# Tuning an antibody Fv against a RelE/StbE family toxin

The target is a type II toxin-antitoxin system mRNA interferase toxin, RelE/StbE family, from Candidatus Collierbacteria.

Target sequence: MEIEYPKRFLKAVRNLPLSEQLLLSQKIEIFKNNPQDPKLKTHQLTGKLKHIHSFSLTHSKRVLFVINDSKYIFIAVGSHDQVYR

Starting Fv, numbered sequentially along each chain: VH: EVQLQESGPSLVKPSQTLSLTCSVTGDSVSSNLRSWIRKFPGNKLEYMGYINKAGSTSYHPSLKSRISITRDTSKNQYYLQLNSVTTEDTATYYCASYLGTVWGAGTTVTVSS VL: DIVLTQSPATLSVTPGDSVSLSCRASQSVLKLLHWYQQKSHESPRLLIKYASQRLSGIPSRFSGSGSGTDFTLSINSVETEDFGMYFCQQSFGDPDTFGGGTKLEIK

All structures and outcomes here are computed predictions, untested by experiment.

## Variant 1

Heavy-chain Tyr98 rests against target Glu29, and light-chain Leu32 against target Ser25, Ile28 and Glu29. With Tyr98→Asp and Leu32→His, is binding tighter or looser than in the starting design, our first incumbent?

Prediction: Far looser, with no reliable binding pose. Lost packing or repulsion between aspartate and Glu29 could be responsible.

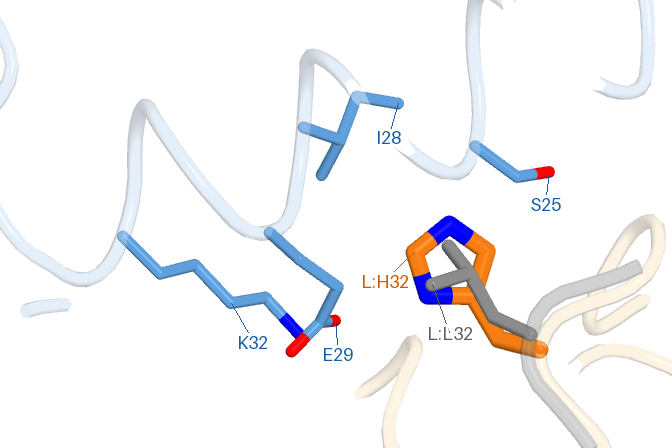
Light-chain Leu32→His by target Ser25, Ile28 and Glu29, with the old side chain gray, the new orange and target residues blue. Each close-up shows one of several predicted models, with close polar atoms joined by dashes; the discussion ignores those that don't recur across predictions.

## Variant 2

Light-chain Ser91 hydrogen-bonds to target Glu29 and, through its backbone, to target Lys32. Does Ser91→Asn weaken binding?

Prediction: Yes, modelled binding is weaker. Asparagine holds no lasting contact, and heavy-chain Ser56 loses its hydrogen bond to target Met1. The site may need serine's small size.

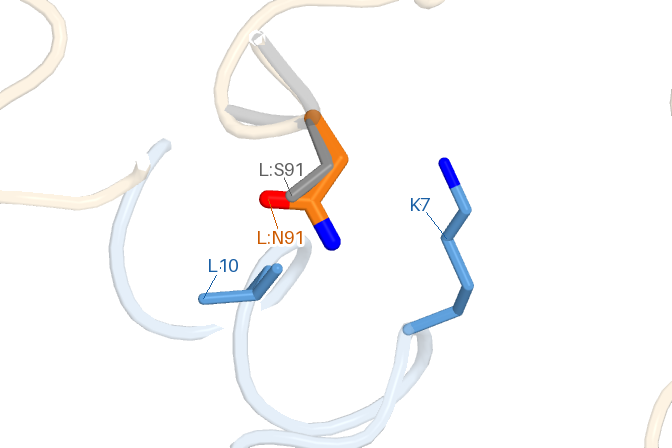
Light-chain Ser91→Asn with target Lys7 and Leu10, the old binder overlaid on the new pose.

## Variant 3

Light-chain Asp94 touches the target's Glu2, hydrogen-bonds to its Ile3 backbone and forms a salt bridge with its Lys32. Does the Asp94→Asn variant bind more tightly than the incumbent?

Prediction: Yes, computed binding is tighter, and this becomes the incumbent. Asparagine merely grazes Glu2, so the contacts do not explain the gain. Removing a negative charge near Glu2 may help.

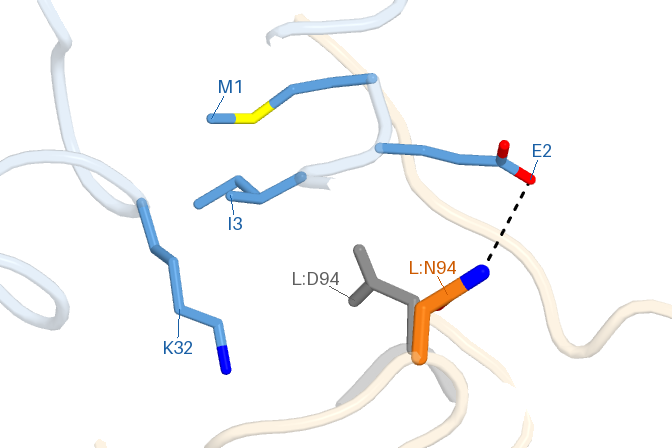
Light-chain Asp94→Asn by target Glu2, Ile3 and Lys32.

## Variant 4

Heavy-chain Leu33 lies against target Lys32 and Asn33, its backbone hydrogen-bonding to the latter. Light-chain Leu30 meets target Val13 and Leu24. Are Leu33→Asp and Leu30→Val expected to increase affinity?

Prediction: No, a large decrease is expected, and the pose is uncertain. Charging one leucine's position and shortening the other probably costs hydrophobic packing.

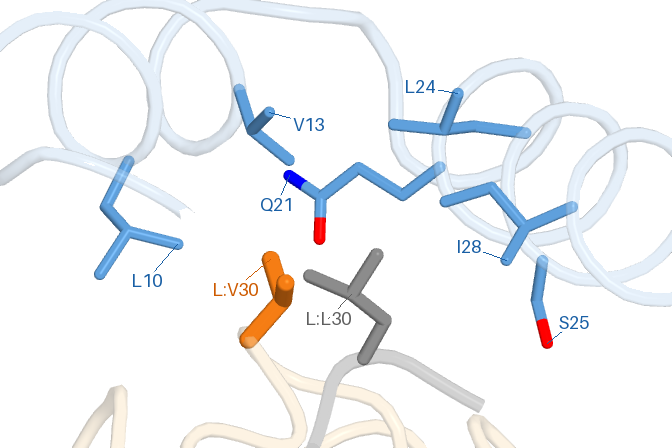
Light-chain Leu30→Val by target Val13 and Leu24.

## Variant 5

Heavy-chain Asn32 grazes target Asn33, where heavy-chain Leu33 also sits. Would Asn32→Tyr with Leu33→Val loosen the binder's grip?

Prediction: Yes, the modelled grip loosens greatly. Tyrosine adds no contact, while valine keeps touching Asn33 but loses the backbone hydrogen bond and target Lys32. Valine may be too short.

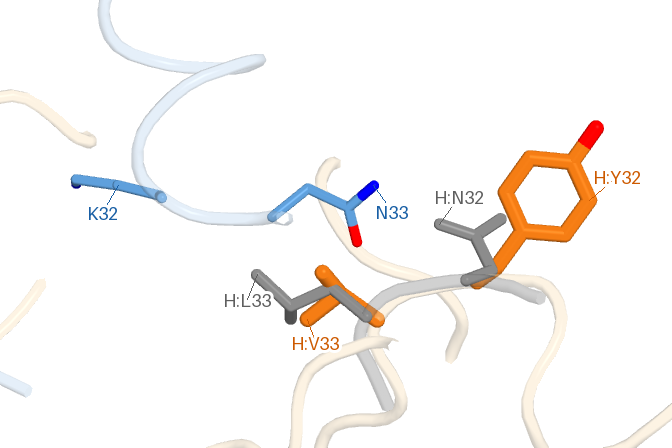
Heavy-chain Asn32→Tyr and Leu33→Val by target Lys32 and Asn33.

## Variant 6

Heavy-chain Leu33 covers target Lys32 and Asn33, while light-chain Asn94 skims target Glu2. Do Leu33→Gln and Asn94→Ala make a tighter or a looser binder?

Prediction: Far looser than the incumbent. Glutamine keeps the backbone hydrogen bond without the packing, and alanine has no stable contact. That bond alone seems insufficient.

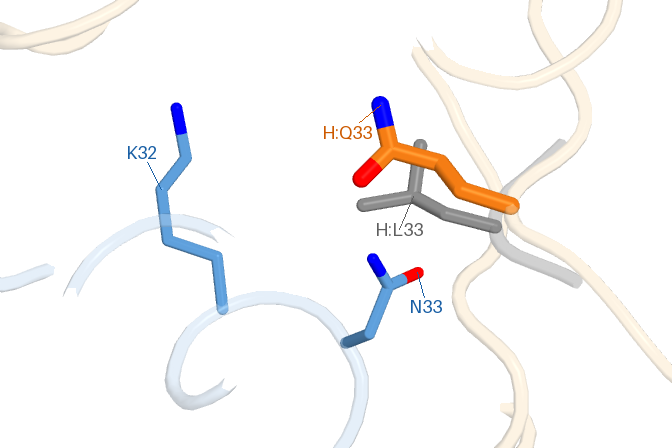
Heavy-chain Leu33→Gln by target Lys32 and Asn33.

## Variant 7

Heavy-chain Asn52 hydrogen-bonds to the backbone of target Lys32 and Asn33, which heavy-chain Leu33 also touches. Do Leu33→Ile and Asn52→Phe weaken binding?

Prediction: Yes, computed binding is much weaker, without a dependable pose. Phenylalanine's side chain cannot make those bonds, and isoleucine's branching may also fit poorly.

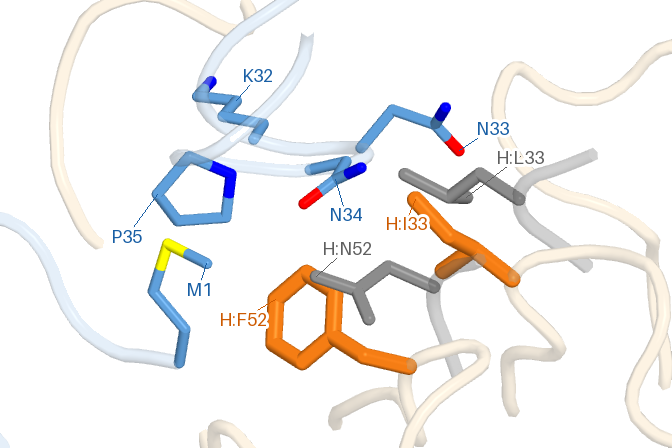
Heavy-chain Leu33→Ile and Asn52→Phe by target Met1, Lys32 and Asn33.

## Variant 8

Light-chain Tyr50 spans target Leu22, Ser25, Gln26 and Glu29, and heavy-chain Leu33 meets the end of that helix. Do Tyr50→Ile and Leu33→Pro tighten binding?

Prediction: No, modelled binding is far weaker. Isoleucine reaches only Gln26 and Glu29. Proline touches only target Asn33, without the backbone hydrogen bond, and heavy-chain Asn52 loses its contacts, suggesting disruption beyond the mutated sites.

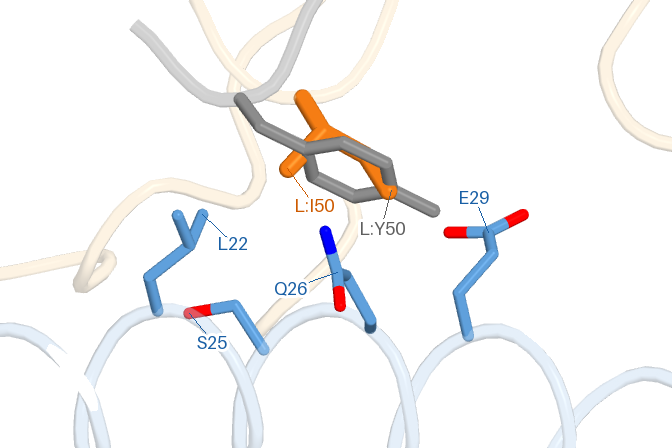
Light-chain Tyr50→Ile by target Leu22, Ser25, Gln26 and Glu29.

## Variant 9

Heavy-chain Asn52 bonds to the target backbone at Lys32 and Asn33, while heavy-chain Leu99 brushes target Glu29. Should Asn52→Tyr with Leu99→Ala raise affinity?

Prediction: No, a large drop is expected. Alanine still brushes Glu29, but tyrosine switches to target Met1. Heavy-chain Lys53 and Thr57 lose their backbone bonds to target Asn33 and Met1, perhaps because the ring displaces their loop. New links from heavy-chain Tyr98 to target Lys32 and light-chain Lys49 to target Glu29 do not compensate.

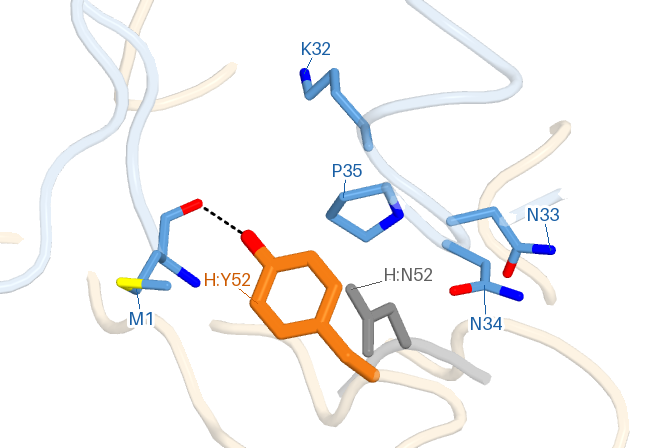
Heavy-chain Asn52→Tyr by target Met1, Lys32 and Asn33.

## Variant 10

Heavy-chain Leu33 nestles against target Lys32 and Asn33. Would Leu33→His alone loosen the grip?

Prediction: Yes, the computed grip loosens sharply. Histidine hardly reaches either residue, although heavy-chain Tyr98 gains a hydrogen bond to target Glu29. This isolated mutation suggests that leucine's nonpolar shape matters here.

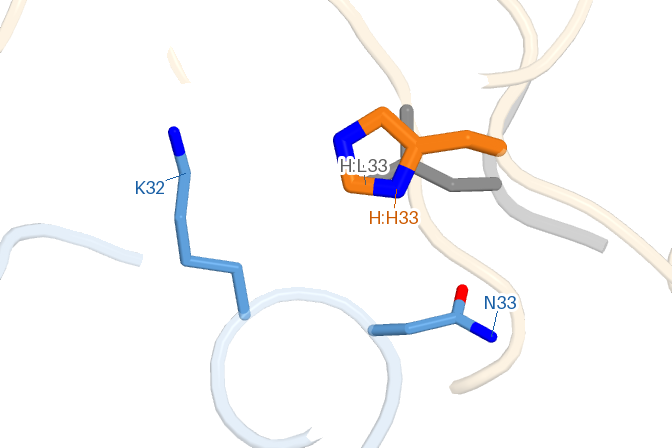
Heavy-chain Leu33→His by target Lys32 and Asn33.

## Variant 11

Light-chain Phe92 sits among target Tyr5, Leu10 and Ile28, and heavy-chain Leu33 on target Lys32 and Asn33. Is binding tighter or looser with Phe92→Tyr and Leu33→Ala?

Prediction: Far looser, with no trustworthy pose. Alanine removes packing surface, and tyrosine's hydroxyl may suit the hydrophobic patch poorly. Their effects cannot be separated.

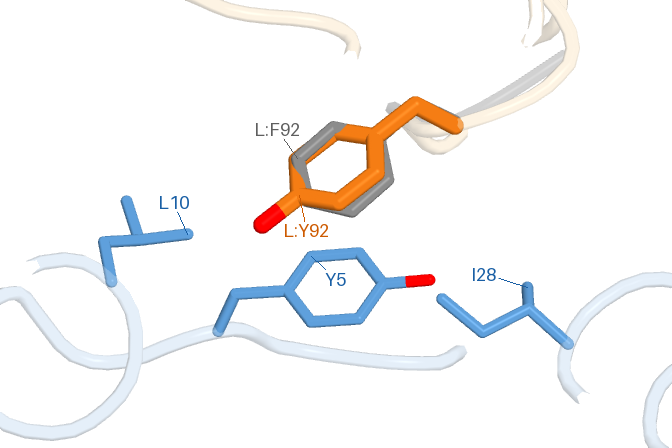
Light-chain Phe92→Tyr, overlaid on the earlier pose, by target Tyr5, Leu10 and Ile28.

## Variant 12

Heavy-chain Leu33 contacts target Lys32 and Asn33, and light-chain Leu32 contacts target Ser25, Ile28 and Glu29. Do Leu33→Phe and Leu32→Phe make a weaker binder?

Prediction: Yes, a much weaker one, and no clear pose emerges. Both positions stay hydrophobic, so bulk or shape is the likelier problem.

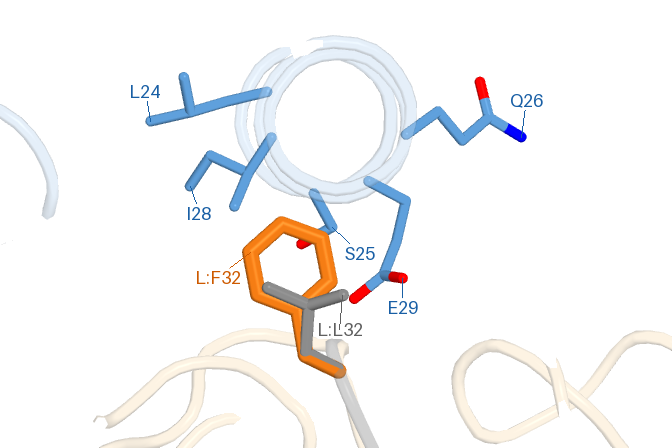
Light-chain Leu32→Phe, overlaid on the earlier pose, by target Ser25, Ile28 and Glu29.

## Variant 13

Heavy-chain Lys53 touches target Asn33 and pairs with it backbone to backbone, while heavy-chain Ser56 grazes target Met1. Do Lys53→Tyr and Ser56→Asp tighten binding?

Prediction: No, modelled binding is essentially unchanged, so the incumbent stays. Tyrosine keeps the pairing, adding hydrogen bonding to Asn33 and contact with target Asn34. Aspartate settles against Met1, and heavy-chain Leu99 against target Glu29. Extra contacts need not bring a gain.

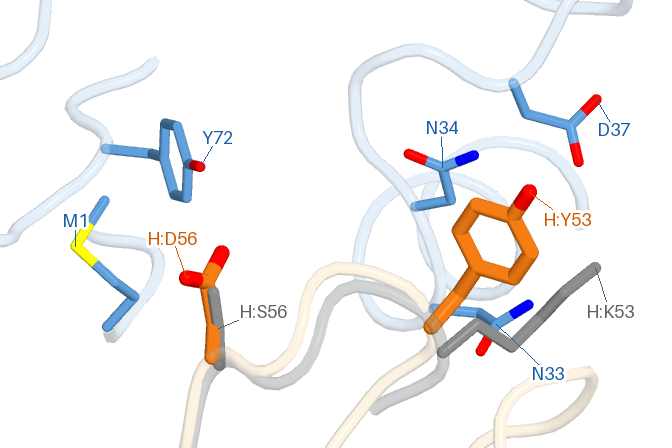
Heavy-chain Lys53→Tyr and Ser56→Asp by target Met1, Asn33 and Asn34.

## Variant 14

Heavy-chain Lys53 pairs with target Asn33. Light-chain Lys31 touches target Leu22, its backbone bonding to target Ser25. Are Lys53→Leu and Lys31→Glu expected to increase affinity?

Prediction: No, a decrease is expected. The contacts do not explain it: the old ones persist, leucine adds target Asn34, and heavy-chain Tyr98 hydrogen-bonds to target Glu29. Glutamate may be a poor neighbour for hydrophobic Leu22.

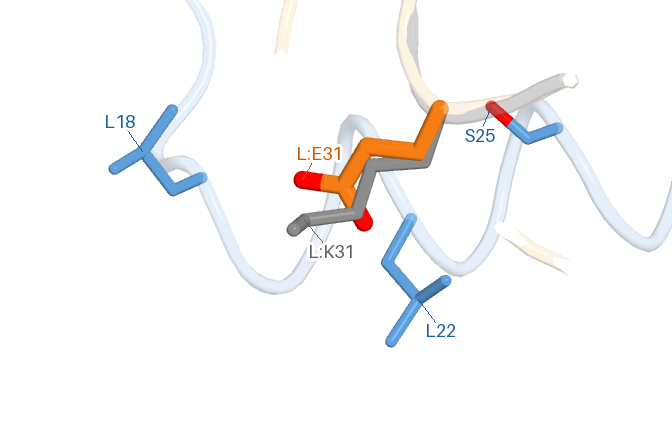
Light-chain Lys31→Glu by target Leu18, Leu22 and Ser25.

## Variant 15

Light-chain Leu30 covers target Val13 and Leu24, and light-chain Leu32 covers target Ser25, Ile28 and Glu29. Would Leu30→Arg with Leu32→Phe lose grip?

Prediction: Yes, much of the modelled grip goes, leaving no convincing pose. Charge on a hydrophobic patch or crowding by the ring could explain it.

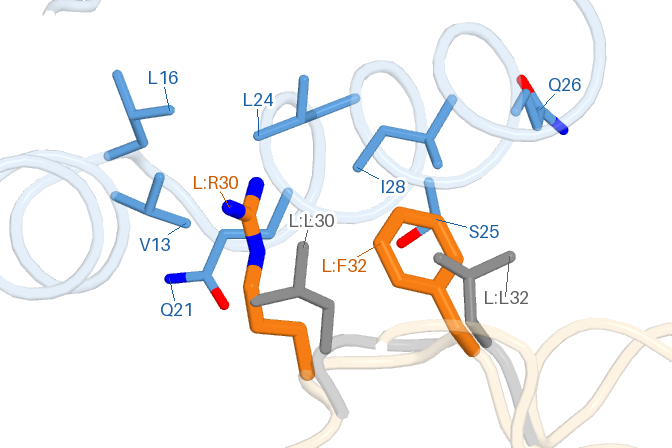
Light-chain Leu30→Arg and Leu32→Phe, overlaid on the earlier pose, by target Val13, Leu24, Ser25 and Ile28.

## Variant 16

Heavy-chain Ser31 has no lasting target contact, while heavy-chain Lys53 pairs with target Asn33. Do Ser31→Lys and Lys53→Gln give tighter or looser binding?

Prediction: Tighter, and both mutations join the incumbent. The new lysine only brushes Asn33. Glutamine keeps the pairing, adds backbone hydrogen bonding to Asn33, and touches and hydrogen-bonds to target Asn34. Its amide plausibly suits this polar spot, though either mutation could supply the gain.

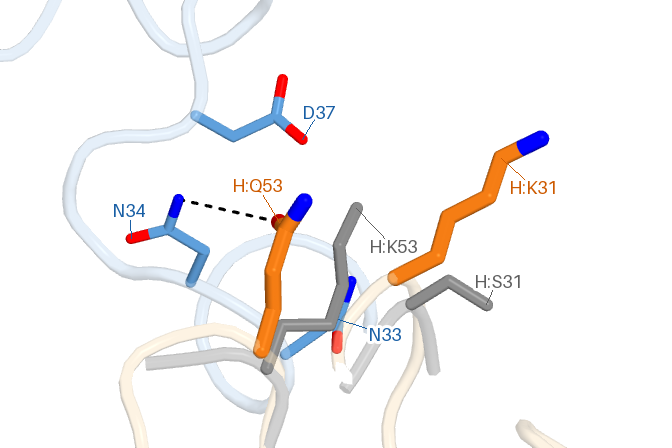
Heavy-chain Ser31→Lys and Lys53→Gln by target Asn33, Asn34 and Asp37.

## Variant 17

Heavy-chain Asn32 skims target Asn33, and light-chain Leu32 lies on target Ser25, Ile28 and Glu29. Do Asn32→Arg and Leu32→Arg weaken binding?

Prediction: Yes, computed binding is weaker. The heavy-chain arginine only skims Asn33. The light-chain arginine keeps the packing, bonds to Ser25's backbone and forms a salt bridge with Glu29, but approaches positively charged target Lys32. Light-chain Tyr50 and Ser91 also lose Glu29, and these costs may outweigh the new bonds.

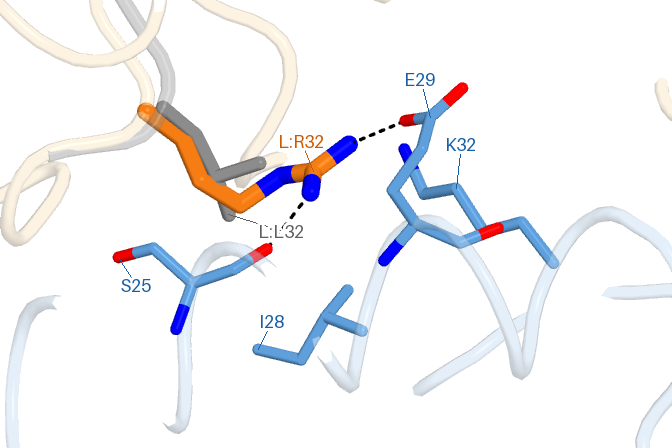
Light-chain Leu32→Arg by target Ser25, Ile28, Glu29 and Lys32.

## Variant 18

Light-chain Lys31 contacts target Leu22 and Ser25, while light-chain Asn94 grazes target Glu2. With Lys31→Tyr and Asn94→Gln, does the variant bind more tightly than the incumbent?

Prediction: Yes, modelled binding is tighter, and both mutations are kept. Tyrosine retains lysine's contacts and adds target Gln21. Glutamine rests against Glu2 and hydrogen-bonds to target Ile3's backbone. Heavy-chain Ser56 gains packing with target Met1, while light-chain Tyr50 loses Leu22. The broad ring, the longer amide or both may help.

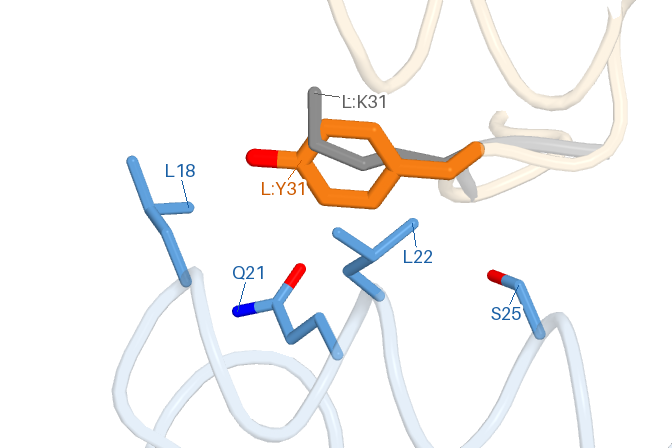
Light-chain Lys31→Tyr by target Gln21, Leu22 and Ser25.

## The final design and what the target wants

Variant 18 is the best overall, with a confidently modelled interface and predicted binding far better than the start. It carries heavy-chain Ser31→Lys and Lys53→Gln, plus light-chain Lys31→Tyr and Asp94→Gln, reached through asparagine.

Final sequence: VH: EVQLQESGPSLVKPSQTLSLTCSVTGDSVSKNLRSWIRKFPGNKLEYMGYINQAGSTSYHPSLKSRISITRDTSKNQYYLQLNSVTTEDTATYYCASYLGTVWGAGTTVTVSS VL: DIVLTQSPATLSVTPGDSVSLSCRASQSVLYLLHWYQQKSHESPRLLIKYASQRLSGIPSRFSGSGSGTDFTLSINSVETEDFGMYFCQQSFGQPDTFGGGTKLEIK

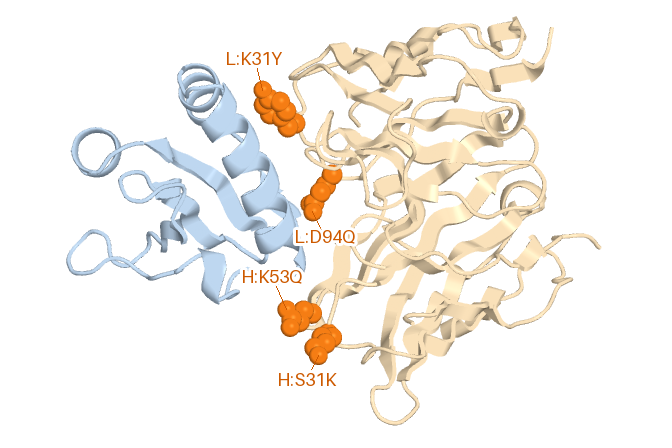
The final complex, with the target pale blue, the binder pale orange and side chains that differ from the start as orange spheres.

The predictions favor hydrophobic light-chain residues along the target's helices: Leu30 on target Val13 and Leu24, Leu32 on target Ile28, and Phe92 among target Tyr5, Leu10 and Ile28. Light-chain tyrosines at 31 and 50 extend this surface. These positions changed only in paired mutations, so their individual roles are inferred.

Around target Glu29 and Lys32, the favored design keeps small, polar light-chain Ser91, heavy-chain Tyr98 and the salt bridge from light-chain Asp96, which was never varied. At the helix end, it keeps heavy-chain Leu33 for packing and Asn52 for hydrogen bonds, while the backbones of heavy-chain 53 and 57 pair with target Asn33 and Met1. Neutral amides appear to suit heavy-chain 53 and light-chain 94.

The predictions argue most consistently against replacing heavy-chain Leu33, since every variant that does so fares far worse. They also discourage rings at heavy-chain 52, rings or arginine at light-chain 32, and negative charge at light-chain 94 and possibly light-chain 31.